# Side-chain replacements in a minibinder against a YolD-like protein

## The starting interface

The starting design was a 76-residue helical minibinder set against a YolD-like family protein from an unclassified Psychrobacillus.

Target sequence: MMLPEHVSLLREYYEEVKKEPKPVLTEYDYVMISETLELAYTSKGDTKIKRWKNGHYIYNRGTIEEIDAKHRTIHLHDPFYLIPIKLEEIVDITIMD

Starting binder sequence: HRARRLSRELVERFLAIVRKARAEGGRSPERRRELRELFRSSGESRRARRFLRVLLLFLPPSFDPEIAEVLAAALQ

In silico complex, binder last:
Amino acid sequence: MMLPEHVSLLREYYEEVKKEPKPVLTEYDYVMISETLELAYTSKGDTKIKRWKNGHYIYNRGTIEEIDAKHRTIHLHDPFYLIPIKLEEIVDITIMD
Amino acid sequence: HRARRLSRELVERFLAIVRKARAEGGRSPERRRELRELFRSSGESRRARRFLRVLLLFLPPSFDPEIAEVLAAALQ
Repeated sequence: MMLPEHVSLLREYYEEVKKEPKPVLTEYDYVMISETLELAYTSKGDTKIKRWKNGHYIYNRGTIEEIDAKHRTIHLHDPFYLIPIKLEEIVDITIMD
Repeated sequence: HRARRLSRELVERFLAIVRKARAEGGRSPERRRELRELFRSSGESRRARRFLRVLLLFLPPSFDPEIAEVLAAALQ
């Protein structure tokens, strides 16, 4: 029988071994993501963002309400939350049709 | 009227200039001039400036600082 603390330790182990390598973006990737980011902000289009954080890919969807140059973040608004996303986390961005 | 994507031809020419500047170590007044002329001659100068500002903001701090200087100079 597994004790609760054993389940927590096992879960932490699985998270560690499942970590994905940090993606390396090419010059083309930086250009294309930057263009799409500017367009998504200007158009207020429905936008899907793929980001890498702490070994995992995270997906968010919403509208880009602000680009905060000082903190190097964007503010993504979905129907429930305003989500700050660090620019350094972004690995792909798509404006939905 | 909404903002539109930069033309693919413009983006490819931009990338070609950036790659050339990178191969030269980024200290190239000629590449800076080429970038300014590219955006000026395209008729997309305002759109291109917004794109460059976002690109400079998105580039990581570890990105080649001499290329970042070429891009920043193109905004002048």

All structures and outcomes described here were computed, and none was measured.

The binder's third helix lay along the target helix bearing Tyr30, Val31, Ser34 and Glu38, presenting Phe51, Val54, Leu55, Leu57 and Phe58. Arginines in the binder's N-terminal loop and its first and third helices paired with the target's Glu27, Glu35 and Glu38. Each variant was made from, and compared with, the best design so far, called the template.

## The N-terminal loop and helical faces

The first variant carried p.Ala3Leu, at a loop position that grazed the target's Leu39. No effect on affinity was expected. The leucine did rest against Leu39, but this peripheral contact apparently added little, and the template was retained.

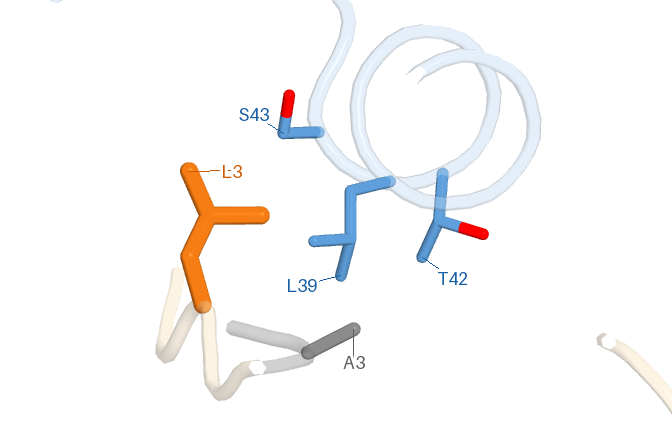
The p.Ala3Leu site beside target Leu39, Thr42 and Ser43, with the old side chain gray, the new one orange and target residues blue. Dashes in these pictures mark polar contacts in a single prediction; the text goes by what most predictions agree on, which may be fewer bonds.

The next combined p.Ala3Ser with p.Leu15Tyr and p.Arg22Glu in the first helix. Leu15 had contacted the target's Tyr28 and Val31, and Arg22 had formed a salt bridge with its Glu27. In a word, predicted binding was worse. Ser3 still skimmed Leu39, Tyr15 met Glu27 instead of the former partners, and Glu22 made no lasting contact. Lost hydrophobic packing and a charge reversal near an acidic residue were both plausible causes.

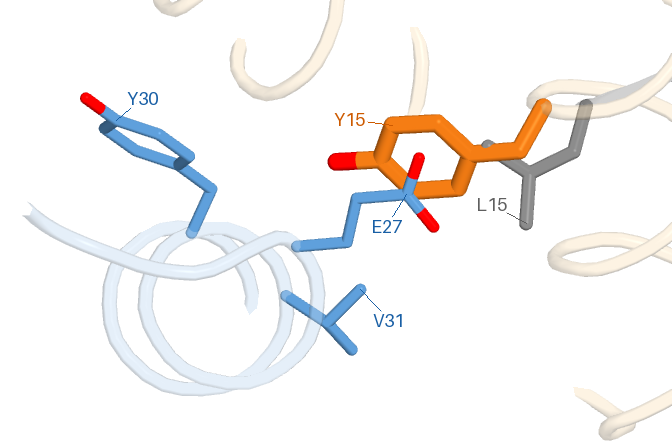
The p.Leu15Tyr site with target Glu27, Tyr30 and Val31, the old binder overlaid on the new pose.

Another variant joined p.Arg2Thr, at a position without steady contact, to p.Leu57Tyr and p.Phe58His. Leu57 had touched the target's Ala69 and Leu87 and made a backbone hydrogen bond to Arg72, while Phe58 sat among Tyr30, Ile33, Leu87 and Ile90. For binding, the combination was predicted to be detrimental. Thr2 remained free, and Tyr57 traded Leu87 for packing against Arg72. His58 hydrogen-bonded to Ser34 and the Leu87 backbone but lost Ile90. The smaller, polar ring may have suited this hydrophobic pocket poorly.

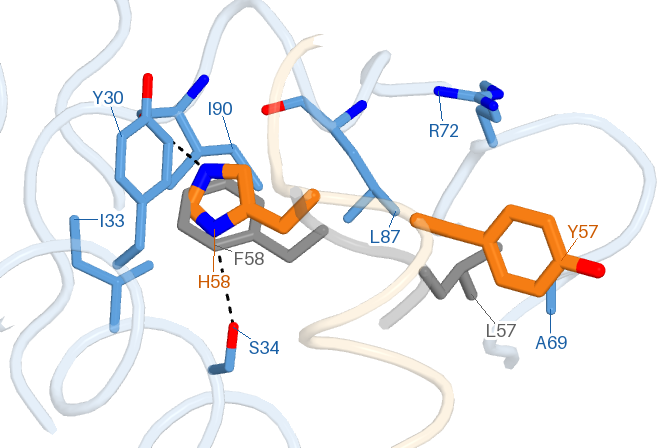
The p.Phe58His and p.Leu57Tyr sites with target Tyr30, Ile33, Ser34, Ala69, Arg72, Leu87 and Ile90.

The unengaged Arg2 was then changed alone, by p.Arg2Leu. The modelled binder held the target about as firmly as before. Leucine found no stable partner either, suggesting that this position lay outside the working interface, and it was not kept.

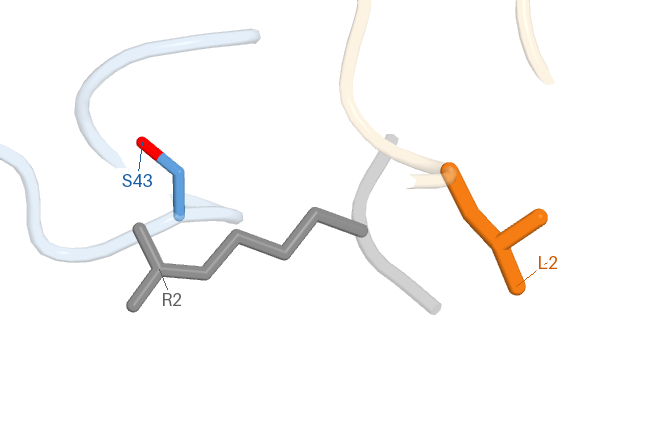
The p.Arg2Leu site with target Ser43.

## The third helix and its flanks

The replacement p.Leu55Ala shortened a side chain that had lain across the target's Tyr30, Val31 and Ser34. Its computed binding was judged far worse than the template's. Alanine only brushed Ser34, and the binder's Leu59 and Pro60 also lost Tyr30. Leu55 therefore seemed both to cover a central patch and to help seat the following loop.

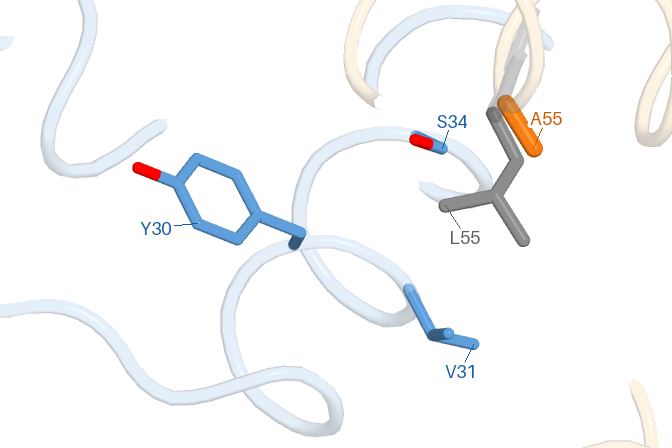
The p.Leu55Ala site with target Tyr30, Val31 and Ser34.

Next came p.Arg5Lys with p.Leu57Lys. Arg5 had contacted the target's Glu35 and Leu39, with a salt bridge to Glu35 and a hydrogen bond to Thr36; Leu57 had rested on Ala69 and Leu87. In terms of predicted binding, this was a step backward. Lys5 retained only a glancing contact with Leu39. Lys57 left Leu87 and brought a positive charge close to the target's Arg72, so repulsion may have compounded the lost contacts.

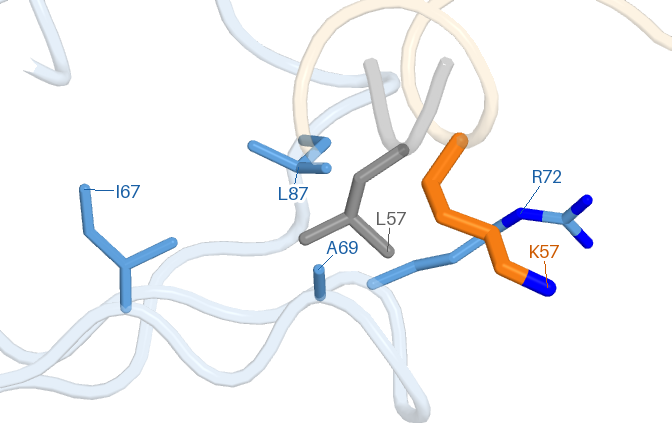
The p.Leu57Lys site with target Ile67, Ala69, Arg72 and Leu87.

The following variant paired p.Val54Ile with p.Ile67Val. Val54 had touched the target's Ser34, Leu37 and Glu38, whereas the binder's Ile67, in its fourth helix, had no steady partner. The expected effect on affinity was beneficial, and this became the template. Ile54 kept valine's partners and also reached the target's own Ile67, while the binder's Val67 stayed clear. The binder's Arg50 gained packing on Tyr41 and a hydrogen bond to Thr42. Better filling by isoleucine's extra carbon was the likeliest explanation, although neither replacement was tested alone.

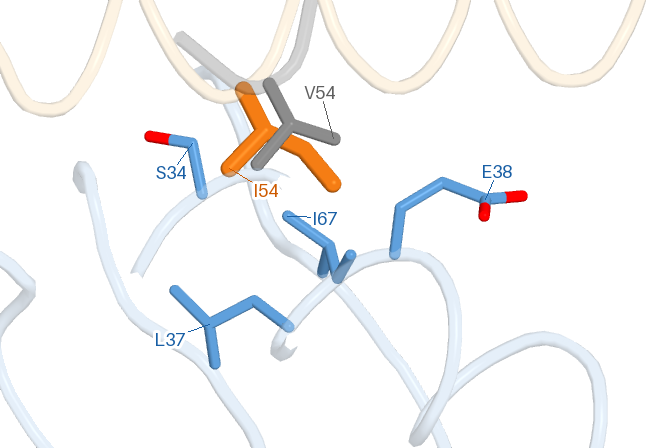
The p.Val54Ile site with target Ser34, Leu37, Glu38 and Ile67.

## The rim of the interface

In the first helix, p.Lys20Arg altered a residue with no regular target contact, and p.Arg22Asn altered one that bridged to the target's Glu27. The prediction, in a word, was worse. Neither new side chain engaged the target. The binder's Arg19 took up a bridge to Glu27, but its Arg5 and Leu6 lost contacts. Removing the charge at position 22 may have contributed, though the pair could not be separated.

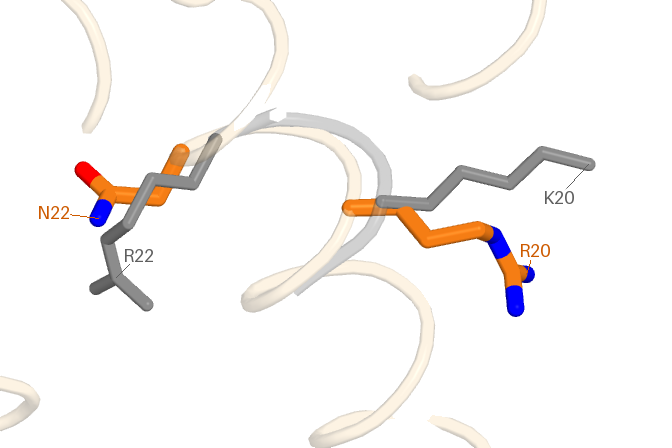
The p.Arg22Asn and p.Lys20Arg sites, the old binder overlaid on the new pose, with no target residue near enough to draw.

The replacements p.Leu6Phe, p.Glu44Asp and p.Val70Thr were made together. Only Leu6 had steadily met the target, lying against Glu35 and bonding to it through the backbone. For binding, the set was predicted to be beneficial, and all three were carried forward. Phe6 rested on Glu35, while Asp44 and Thr70 stayed unengaged. The binder's Leu15, Arg19 and Leu59 gained contacts with Glu27, even as Arg5 and Arg22 lost their salt bridges. A small reseating of the binder may have helped, but no single replacement could be credited.

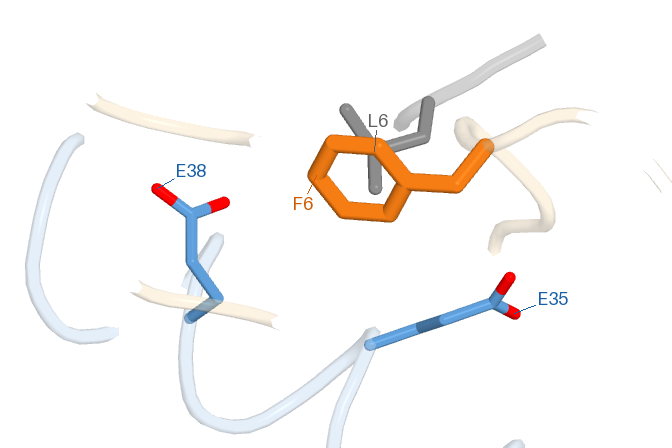
The p.Leu6Phe site with target Glu35 and Glu38.

The reversion p.Phe6Leu, at the Glu35 contact, was then combined with p.Leu59Phe, at a loop residue touching the target's Glu27 and Tyr30. With these, the modelled binder held the target less firmly. Leu6 scarcely reached Glu35, and Phe59 found no additional partners. This was consistent with a preference for the larger residue at position 6, though a poor fit of Phe59 was also possible.

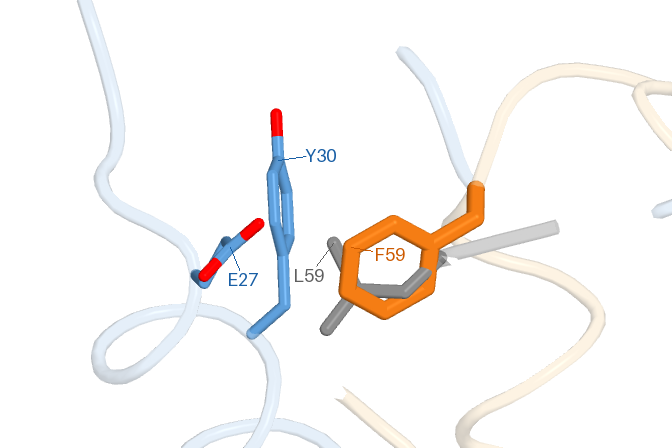
The p.Leu59Phe site with target Glu27 and Tyr30.

The variant p.Ser62Arg changed a loop serine that had no persistent target contact. Its predicted binding was judged worse than the template's. Arginine made no such contact either, and the binder's Leu59 lost the target's Glu27. The loop may have been disturbed, but the contacts gave no clear explanation.

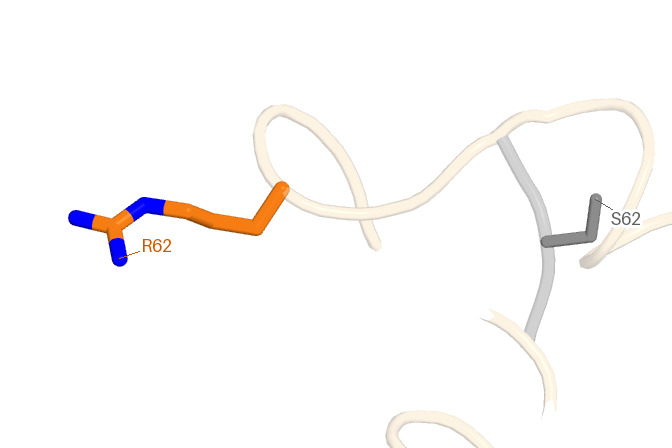
The p.Ser62Arg site, the old binder overlaid on the new pose, with no target residue near enough to draw.

At the N terminus, p.His1Gln replaced a histidine that just reached the target's Thr94. In terms of computed binding, it fell behind the template. Glutamine lost that marginal contact, and the binder's Leu59 again left Glu27. These small changes did not readily account for the result.

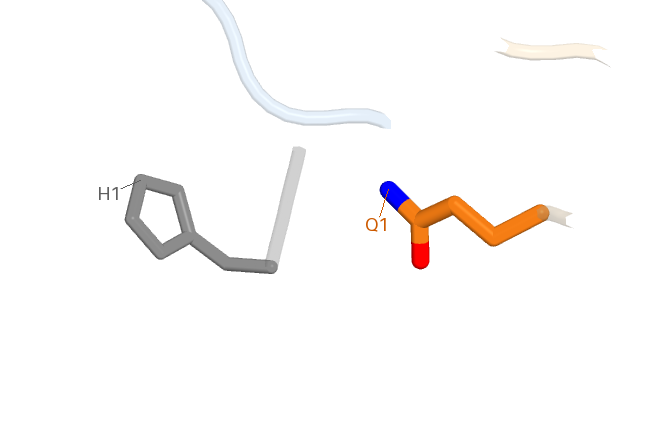
The p.His1Gln site, the old binder overlaid on the new pose, with no target residue near enough to draw.

## The central packing surface

One variant combined p.Phe6His, p.Ile54Gln and p.Leu57Gln. Phe6 had covered the target's Glu35; Ile54 had touched its Ser34, Leu37, Glu38 and Ile67; and Leu57 had met Ala69 and Leu87. The expected effect on affinity was severely detrimental. The binder could not be placed reliably, so new contacts were unknown. Making three hydrophobic positions polar at once probably removed too much of the packing surface.

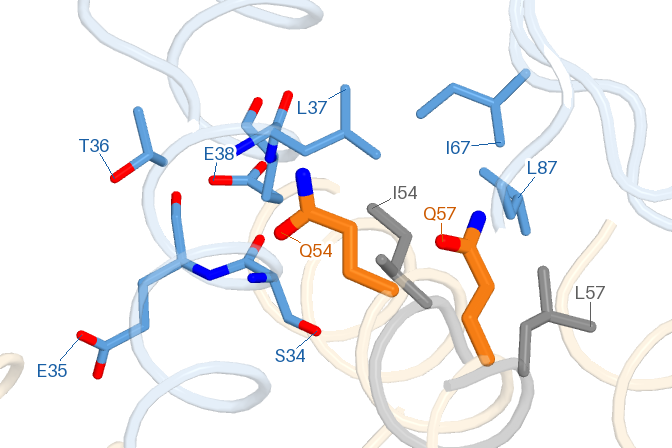
The p.Ile54Gln and p.Leu57Gln sites, overlaid on the earlier design's pose, with target Ser34 through Glu38, Ile67 and Leu87.

The pair p.Leu57Asn and p.Phe58His altered neighbours that shared the target's Leu87, with Leu57 also on Ala69 and Phe58 on Tyr30 and Ile33. Put briefly, predicted binding was far worse, and no dependable pose emerged. His58 had earlier yielded a docked complex beside Tyr57, albeit on another template, which suggested that two smaller, polar residues together were especially costly here.

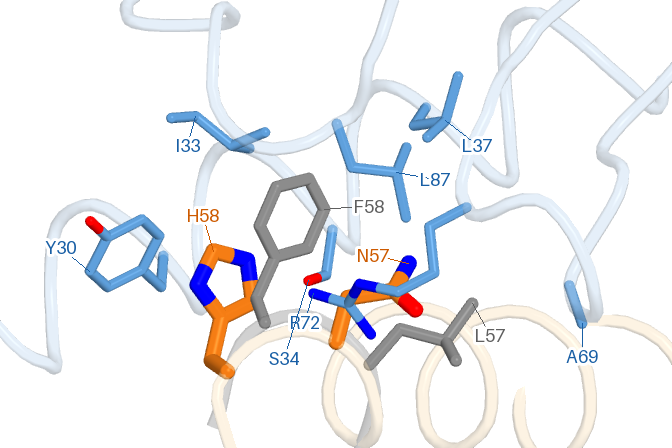
The p.Phe58His and p.Leu57Asn sites, overlaid on the earlier design's pose, with target Tyr30, Ile33, Ser34, Leu37, Ala69, Arg72 and Leu87.

The replacement p.Arg4His, at a loop residue grazing the target's Glu35, was accompanied by p.Leu55Val, at a residue then resting on Val31 and Ser34. For binding, the pair was predicted to be strongly detrimental. His4 brushed Leu39, Val55 hardly reached Ser34, and the binder's Leu59 lost Glu27 and Tyr30. The resemblance to p.Leu55Ala pointed to position 55, where hydrophobicity without leucine's reach seemed insufficient.

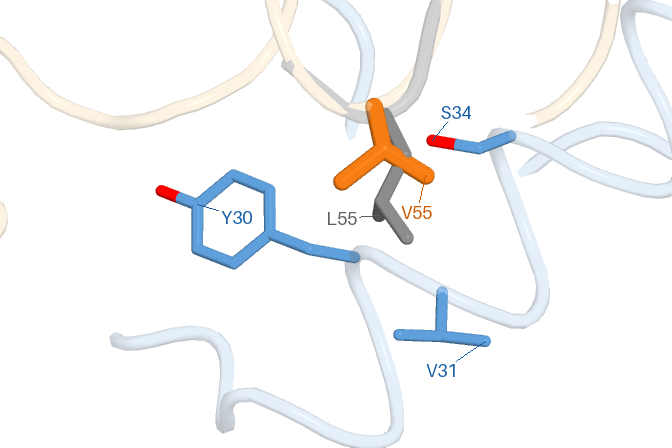
The p.Leu55Val site with target Tyr30, Val31 and Ser34.

The replacement p.Phe58Tyr added a hydroxyl to the ring lodged among the target's Tyr30, Ile33 and Leu87. With it, the modelled binder held the target more firmly, and it was kept. Tyr58 preserved those contacts, packed against Ile90 and hydrogen-bonded to that residue's backbone. The binder's Ser62 gained a hydrogen bond to Arg72, while Leu57 lost Leu87 and exchanged its backbone bond to Arg72 for packing. Unlike histidine, tyrosine presumably supplied a polar bond while still filling the pocket.

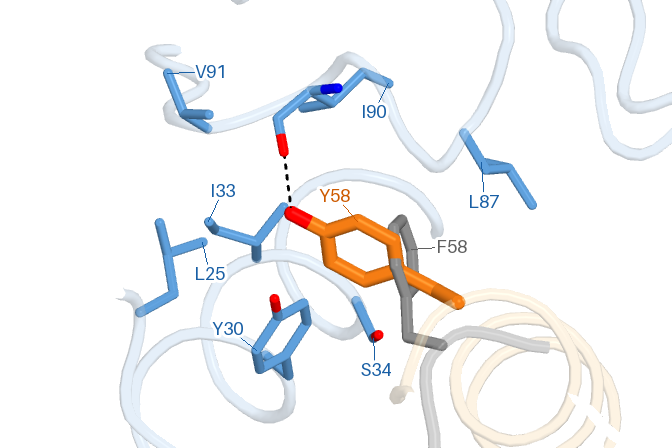
The p.Phe58Tyr site with target Leu25, Tyr30, Ile33, Ser34, Leu87, Ile90 and Val91.

## The interface as a whole

The best design carried p.Leu6Phe, p.Glu44Asp, p.Val54Ile, p.Phe58Tyr, p.Ile67Val and p.Val70Thr. Its predicted binding was far better than that of the start, and its interface was modelled with confidence.

Final binder sequence: HRARRFSRELVERFLAIVRKARAEGGRSPERRRELRELFRSSGDSRRARRFLRILLLYLPPSFDPEVAETLAAALQ

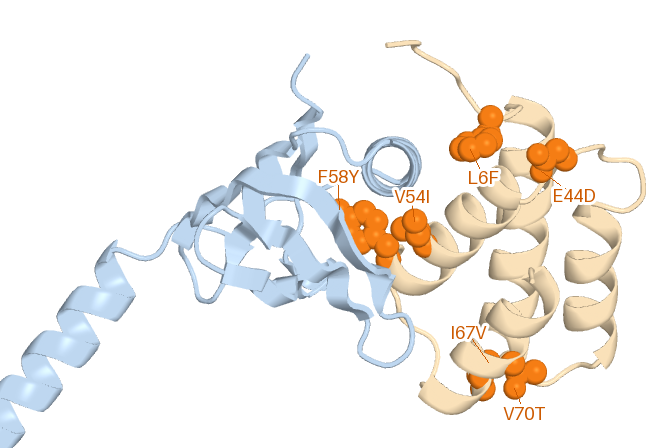
The whole final complex, with the target pale blue, the binder pale orange and side chains differing from the start as orange spheres.

The predictions favored a closely fitted hydrophobic face on the binder's third helix: leucine at 55 over the target's Tyr30, Val31 and Ser34, isoleucine at 54 reaching its Ile67, leucine at 57 beside Ala69, and tyrosine at 58 bonded to the Ile90 backbone. The support was most direct at positions 55 and 58, which were changed alone. Around this core, the favored design placed Phe6 on the target's Glu35 and arginines opposite Glu27 and Glu38; these and the neighbouring Phe51 were not tested individually.

The predictions argued against shortening Leu55, putting small polar residues at 54, 57 or 58, or placing positive charge beside the target's Arg72. Added hydrophobicity at binder positions 2 and 3 brought no expected gain, and the losses at positions 1 and 62 cautioned against assuming that residues with little contact could be changed freely.